Reshaping a minibinder for a bacterial glyoxalase

The target is a bacterial glyoxalase: MTRIEHANITVPDLEAATAFLAVVAPDFVVRHEDRSSQGYRWRHVGNAQCYFALQEPQPGSEAAPALGRYAGVGVNHFGLEVSGLEAMMRRLDAEGYARSYPVQREPGRLRAYFYDRAGFEWELIEYSTDDPAQRYRYDS

The starting minibinder is: RKIYNVLIYLINIFPYTLEAYEEGNDEELKAIKKAYKKTLEYYGVTKEEAKEELKKYKKKYGEFFSDDMYEILMKL

Co-folded model of the target and the binder:
Amino acid sequence: MTRIEHANITVPDLEAATAFLAVVAPDFVVRHEDRSSQGYRWRHVGNAQCYFALQEPQPGSEAAPALGRYAGVGVNHFGLEVSGLEAMMRRLDAEGYARSYPVQREPGRLRAYFYDRAGFEWELIEYSTDDPAQRYRYDS
Amino acid sequence: RKIYNVLIYLINIFPYTLEAYEEGNDEELKAIKKAYKKTLEYYGVTKEEAKEELKKYKKKYGEFFSDDMYEILMKL
């Protein structure tokens, strides 16, 4: 069965992304890390099913500000299915993580959006059921 | 380069920060300011250093960095 096995992404700060994932994805571990011949560090963080191939920006590169939210071609964010999202949101709030979008309380699911310490955006999703017909409703 | 990372953080949070200001959402603005303080602590950068870097960035790249963006971020 086809599934997303990994995503390779450049993040502003490897440590910030890793620390955020340690909070929201406790079953993820750093599987391997190294430095490329081009000088950037990279790190695989995941579980037995999937992982993020995180990497630093190329040496000498600069990130330009986006003119608007989600206006450019590319990936906007990644969604992670989690458990206990209400408690997780309270923990993230208490630790001083900023939201990037208002919490979405929808029939059968809760979605939260946070910046990590470097401003990279992560989406967290919790479903109230395992029934596929109830998890992916588009009639709300 | 830790001060650069704080600059990138500010740029990345701007869209939601603007929305919170425009809506007068004082509770979210408080949370955004708290998170900014934690980010400054995380990188070991003072707010004055961050403001100076933001000024340099605006001066160097003003055509890609609106006056509203600069004004809003300087208020944090």

None of these binders has been made or tested, so every structure and outcome here is computed rather than measured.

Q: Does binding survive the replacement of Y with F at position 9?

A: No, predicted binding weakens, and the starting sequence remains the working design. In the binder's first helix, Y9 rests against target R117, A118 and G119. Phenylalanine keeps the ring but lacks the hydroxyl, and it only grazes that stretch, which suggests a looser fit.

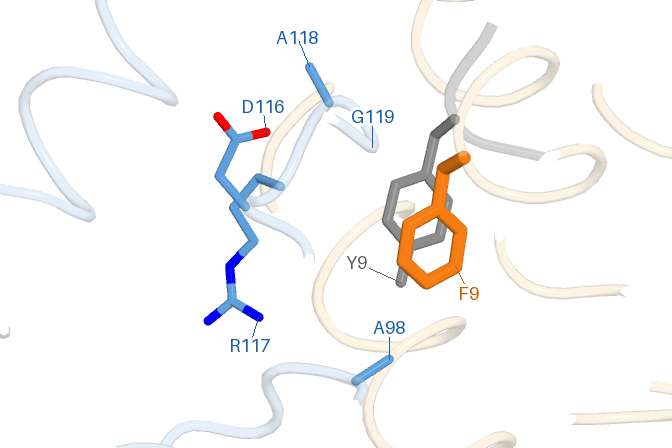
Y to F at position 9 near target R117, A118 and G119, with the old side chain gray, the new one orange and target residues blue. In every panel, a dashed line is a polar contact in that particular model; some don't hold up in repeat predictions, and the text doesn't count them.

Q: Do Y to L at position 9 and Y to E at position 42 weaken or strengthen the binder's grip?

A: They greatly weaken the predicted grip and are dropped. Binder L9 keeps only target G119 of its former partners. In the second helix, binder E42 still meets target R117 but loses the tyrosine's packing and backbone hydrogen bond with target A16. Removing both rings may leave too little surface in contact.

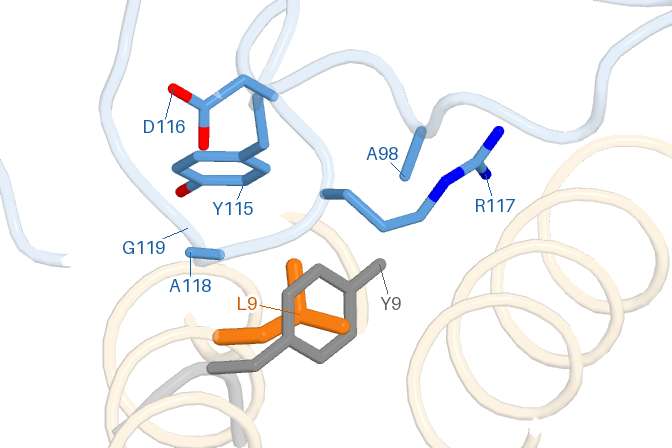
Y to L at position 9, with target R117, A118 and G119.

Q: Is the variant with Y to R at position 16 going to bind worse?

A: No, it is predicted to bind better, and R16 joins the working design. This first-helix position keeps target S100 and P102, gives up R99 and Y101, and reaches Y115. The long, flexible arginine may settle against that target ring more easily.

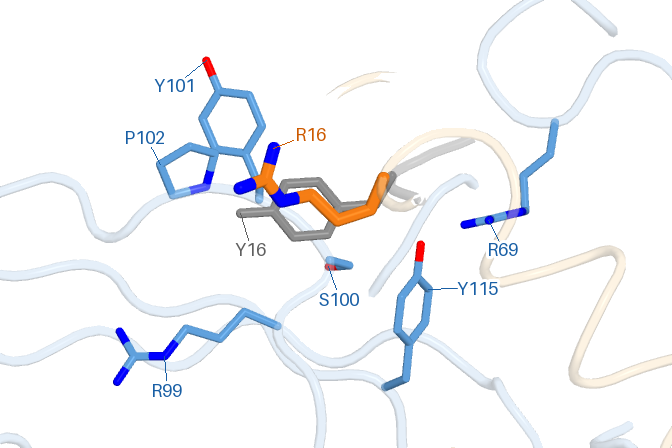
Y to R at position 16, with target S100, P102 and Y115.

Q: Does R to T at position 16 make this a weaker binder?

A: No, predicted binding is about the same, and R16 stays. Threonine loses target P102 but hydrogen bonds to target R69, Y115 and the backbone of S100. Those bonds may make up for its shorter reach.

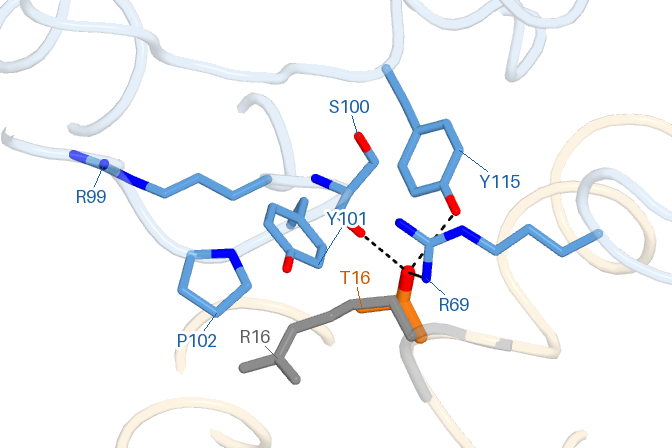
R to T at position 16, with target R69, S100 and Y115.

Q: After I to R at position 11 and A to E at position 35, does binding go down?

A: Yes, predicted binding falls steeply, and neither is kept. Binder I11 lay against target P65, and A35, in the second helix, against target Y97 and A98. Long charged side chains may suit these spots poorly, but the variant cannot be placed reliably on the target, so its contacts are unknown.

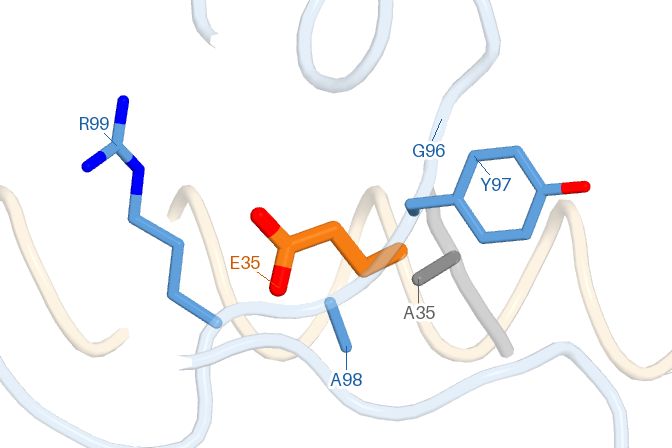
A to E at position 35, with target G96, Y97 and A98.

Q: Does binding come through I to P at position 8 and G to V at position 24 intact?

A: No, it is predicted to weaken, so both are set aside. Binder position 8 loses target P12 and P65, the binder shifts, and its N12 loses hydrogen bonds to target Y115 and G119. Proline may distort the first helix, though valine could also strain the loop at position 24, which has no stable target contact either way.

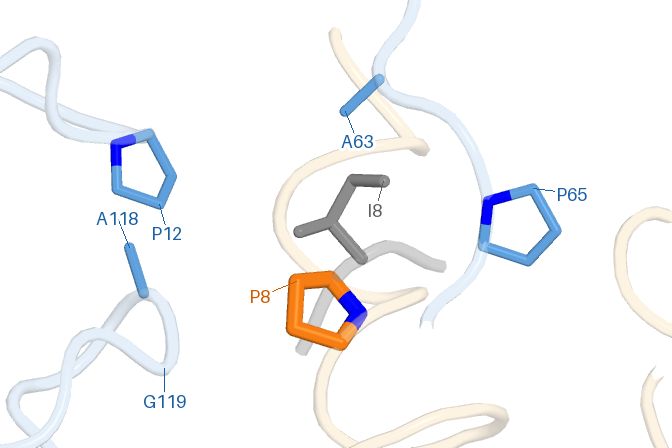
I to P at position 8, with target P12 and P65.

Q: Would A to Y at position 35 and Y to R at position 42 loosen or tighten the grip?

A: They loosen the modelled grip severely and are discarded. No dependable binding arrangement emerges. Tyrosine may crowd the place where binder A35 meets target Y97 and A98, while arginine puts a positive charge where binder Y42 lay against the positive target R117.

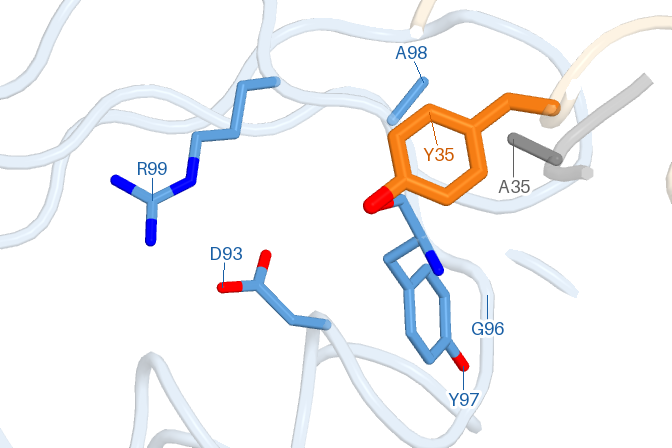
A to Y at position 35, with target G96, Y97 and A98.

Q: Will the variant with I to R at position 13 bind worse?

A: Yes, far worse in the prediction, so I13 stays. This first-helix isoleucine sits against target Y115, and with arginine there the binder has no convincing placement. Because the replacement comes alone, it suggests that a compact nonpolar side chain against that ring matters a great deal.

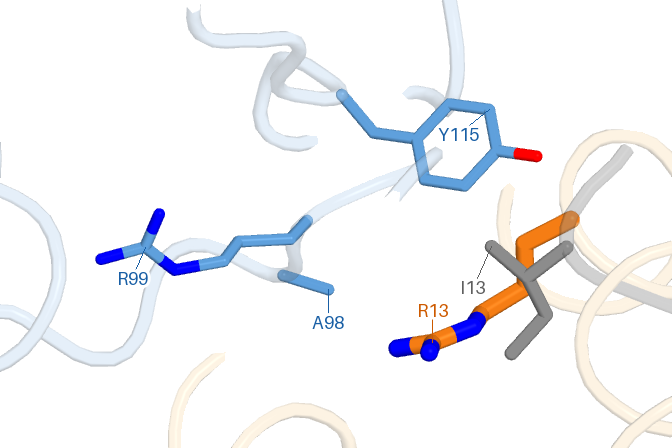
I to R at position 13, with target A98, R99 and Y115.

Q: Do N to Q at position 12 and I to E at position 13 make a weaker binder?

A: Yes, a much weaker one is predicted, and neither carries forward. Binder N12 had hydrogen bonds to target Y115 and G119, next to the contact made by binder I13. A longer amide could misalign, and glutamate is costly to bury, but the variant's position is too uncertain to tell.

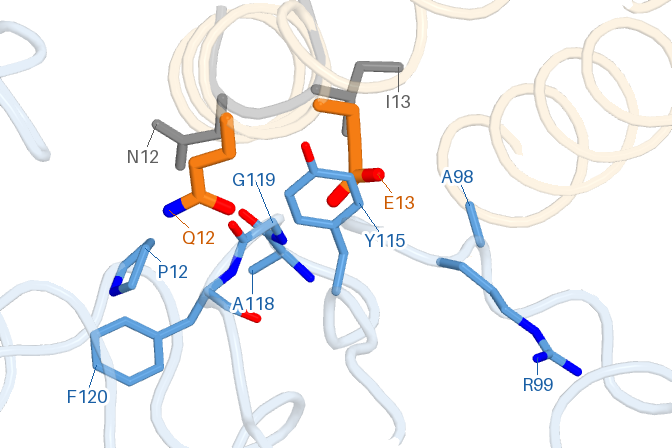
N to Q at position 12 and I to E at position 13, laid onto the earlier design's pose near target Y115 and G119.

Q: With P to G at position 15 and N to D at position 25, does binding drop?

A: Yes, predicted binding drops, and the working design stands. Neither position holds a lasting target contact before or after, and binder N5 even gains a hydrogen bond to target D13. The contacts do not explain this result.

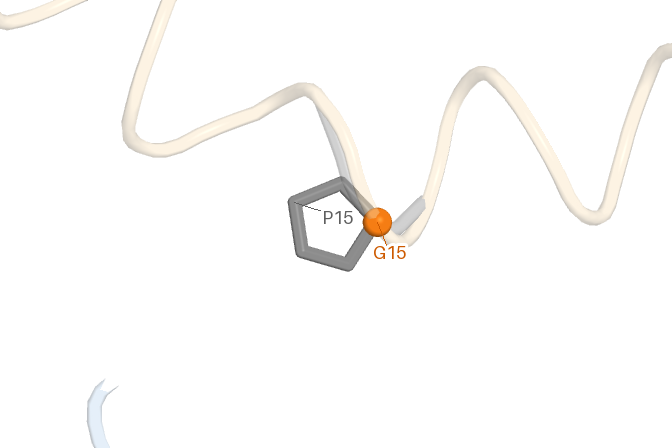
P to G at position 15, with no target residue close enough to draw.

Q: Does binding hold up after I to K at position 13 and Y to F at position 42?

A: No, it is predicted to weaken sharply, and the pair is dropped. The complex cannot be modelled with confidence. Binder Y42 had hydrogen bonds to target D13 and A16, which a phenylalanine side chain cannot make. Lysine again puts charge in place of the isoleucine beside target Y115, a plausible cause that this step does not isolate.

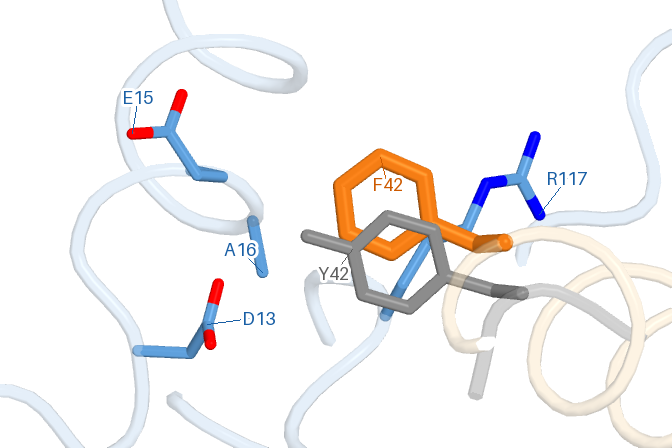
Y to F at position 42, with target D13, A16 and R117.

Q: Is the grip weakened or strengthened by I to R at position 13 and R to K at position 16?

A: The predicted grip is far weaker, and neither is adopted. Both original residues touched target Y115, and the variant finds no reliable seat. Arginine at binder position 13 did similar damage alone, so this step says little about K16.

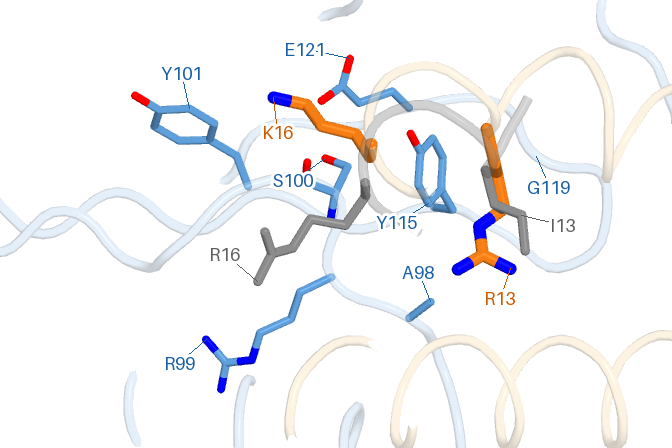
I to R at position 13 and R to K at position 16, with target S100 and Y115.

Q: Is the variant with Y to R at position 4 and N to K at position 5 going to bind worse?

A: No, it is expected to bind better, and both enter the working design. Near the start of the first helix, N5 only brushed target P12 and D13. Binder K5 hydrogen bonds to the backbone of target P12 and forms a salt bridge with D13, while binder R4 gives up the tyrosine's bond to target A63. Binder N12 and Y43 also gain hydrogen bonds to the target backbone at A118 and R117, respectively. Positive charge probably suits this acidic patch, though the two replacements cannot be credited separately.

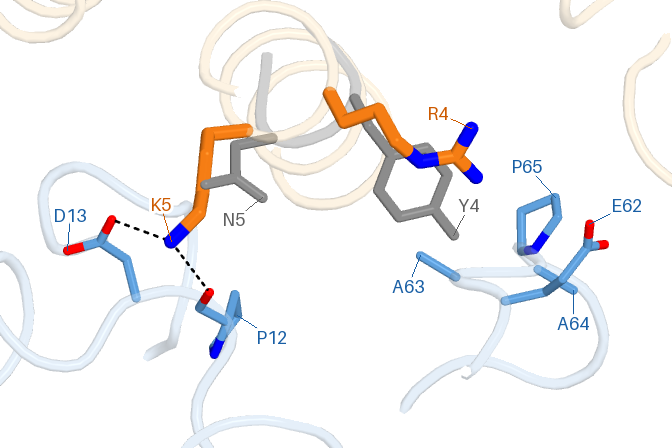
Y to R at position 4 and N to K at position 5, with target P12, D13, E62 and A63.

Q: Do Y to Q at position 9 and Y to L at position 42 make this binder weaker?

A: Yes, it is computed to be weaker, so both tyrosines stay. Binder Q9 retains only target A118, while binder L42 still meets target R117. Elsewhere the second helix gains contacts with target R117, but the binder's I11, N12 and K34 lose links to target P65, A118 and D93. The rings may help seat the helices.

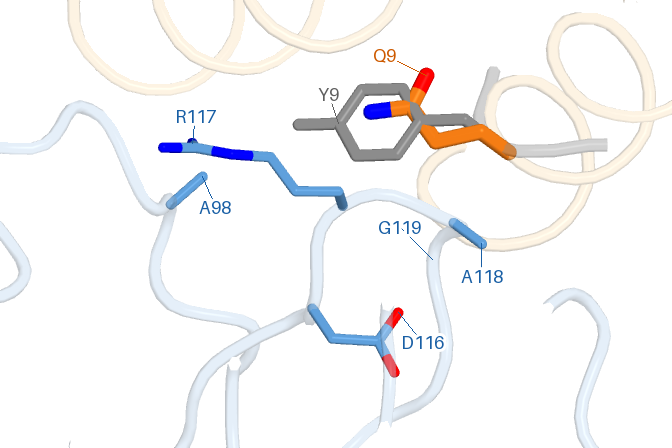
Y to Q at position 9, with target R117, A118 and G119.

Q: After Y to F at both positions 9 and 42, does binding go down?

A: No, predicted binding goes up, and the working design takes both. Binder F9 narrows its contact to target A118, but binder F42 spreads from target R117 onto E15, A16 and A19. Without a hydroxyl, the ring may lie more comfortably against that small, partly nonpolar helical patch. F9 alone was unfavorable earlier, which points toward F42, but the surrounding sequence has changed since then.

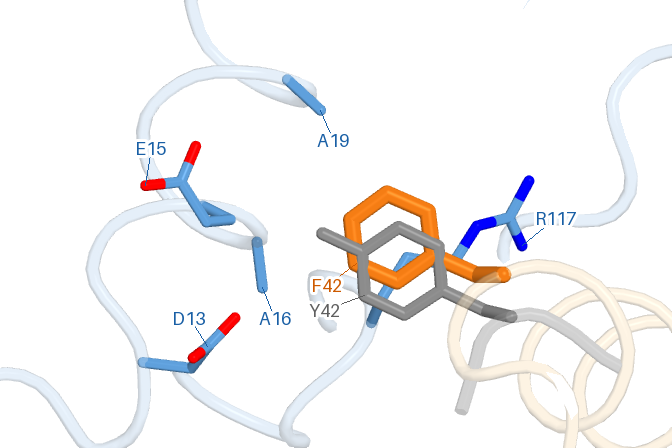
Y to F at position 42, with target E15, A16, A19 and R117.

Q: Does binding survive K to L at position 34?

A: Yes, predicted binding is essentially intact, though K34 is retained. Leucine at this second-helix position keeps target G96 but loses hydrogen bonds to the target backbone at D93 and A94. Those bonds may add little, perhaps because water can satisfy the same groups.

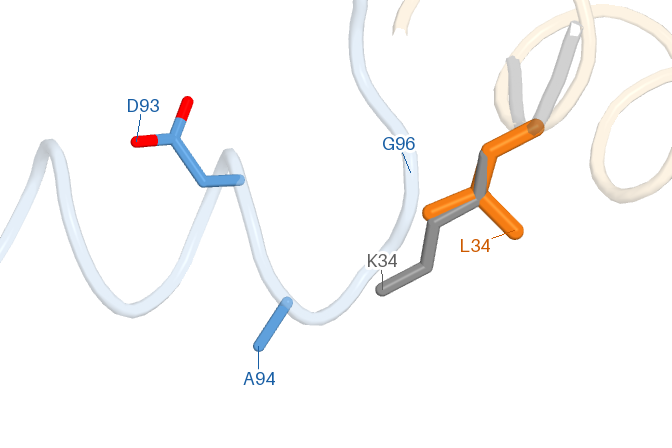
K to L at position 34, with target D93, A94 and G96.

Q: Do K to R at position 5 and E to R at position 28 weaken or strengthen the hold on the target?

A: They weaken the predicted hold greatly and are left behind. Binder R5 keeps the lysine's contacts and adds a salt bridge to target E62, while position 28, in the second helix, loses only a faint touch on target R99. The contacts do not account for the loss, although repulsion between binder R28 and target R99 is possible.

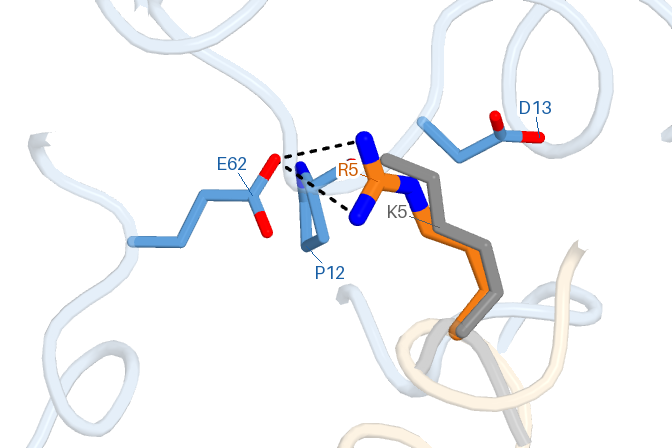
K to R at position 5, with target P12, D13 and E62.

Q: Will A to T at position 35 and Y to S at position 57 make binding worse?

A: Yes, far worse as modelled, and neither is kept. Binder T35 adds hydrogen bonds to the target backbone at G96 and A98, but S57, in the binder's third helix, no longer reaches target P65. Binder Y43 also loses its packing against target R117. Lost ring contacts, extra bulk at position 35, or both may outweigh the new bonds.

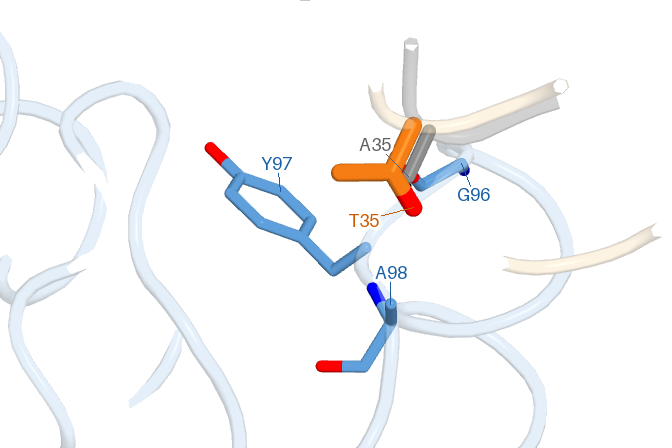
A to T at position 35, with target G96, Y97 and A98.

Q: Do I to E at position 13 and E to W at position 28 give a weaker binder?

A: Yes, a much weaker one by prediction, and the working design is unchanged. Binder E13 forms a salt bridge with target R69 and a hydrogen bond to Y115, and binder W28 engages target S100, Y101 and P102. However, the binder shifts, separating its K5 from target D13 and its I8 from target P12. The new contacts seem to come at the expense of more useful ones.

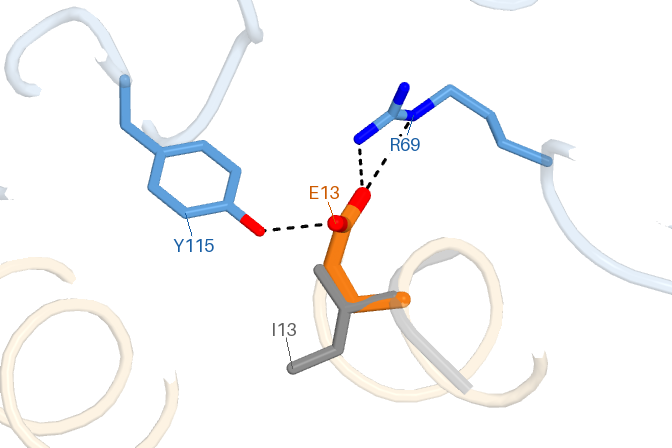
I to E at position 13 near target R69 and Y115, with the old binder laid onto the new pose.

The best design overall carries Y to R at position 4, N to K at position 5, Y to R at position 16, and Y to F at positions 9 and 42. It is predicted to bind far better than the start, with a confidently modelled interface.

Its sequence is: RKIRKVLIFLINIFPRTLEAYEEGNDEELKAIKKAYKKTLEFYGVTKEEAKEELKKYKKKYGEFFSDDMYEILMKL

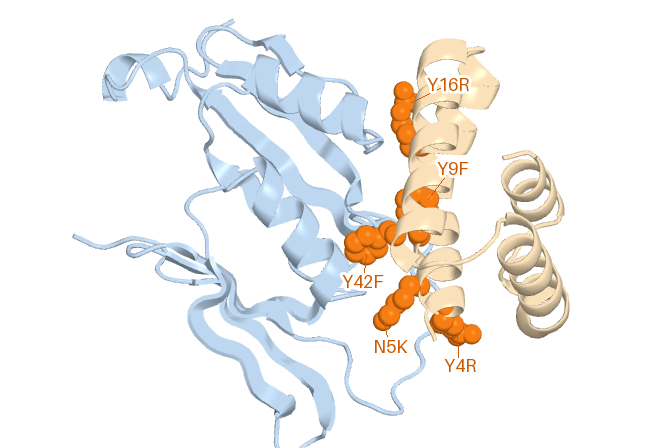
The final complex, with the target pale blue, the binder pale orange and the side chains that differ from the start as orange spheres.

On the binder's first helix, the predictions favor positive residues at the start, with R4 pairing with target E62 and K5 with target D13. Further along, they favor keeping nonpolar I8 and I11 against target P12 and P65, N12 beside target A118 and G119, and especially I13 against target Y115. Binder position 16 accepts arginine or threonine, both of which reach target S100 and Y115.

Across the interface, they favor aromatic rings at binder positions 9 and 42, best as a pair of phenylalanines, with F42 spanning target A16, A19 and R117. They also favor keeping a small A35 against target A98 and the Y57 ring against target P65, though that evidence comes from paired replacements. Binder position 34 tolerates leucine as well as lysine. The predictions argue most clearly against charge at position 13, and more tentatively against proline at 8, larger residues at 35 and replacing E28. Extra hydrogen bonds or salt bridges are not enough by themselves to improve predicted binding.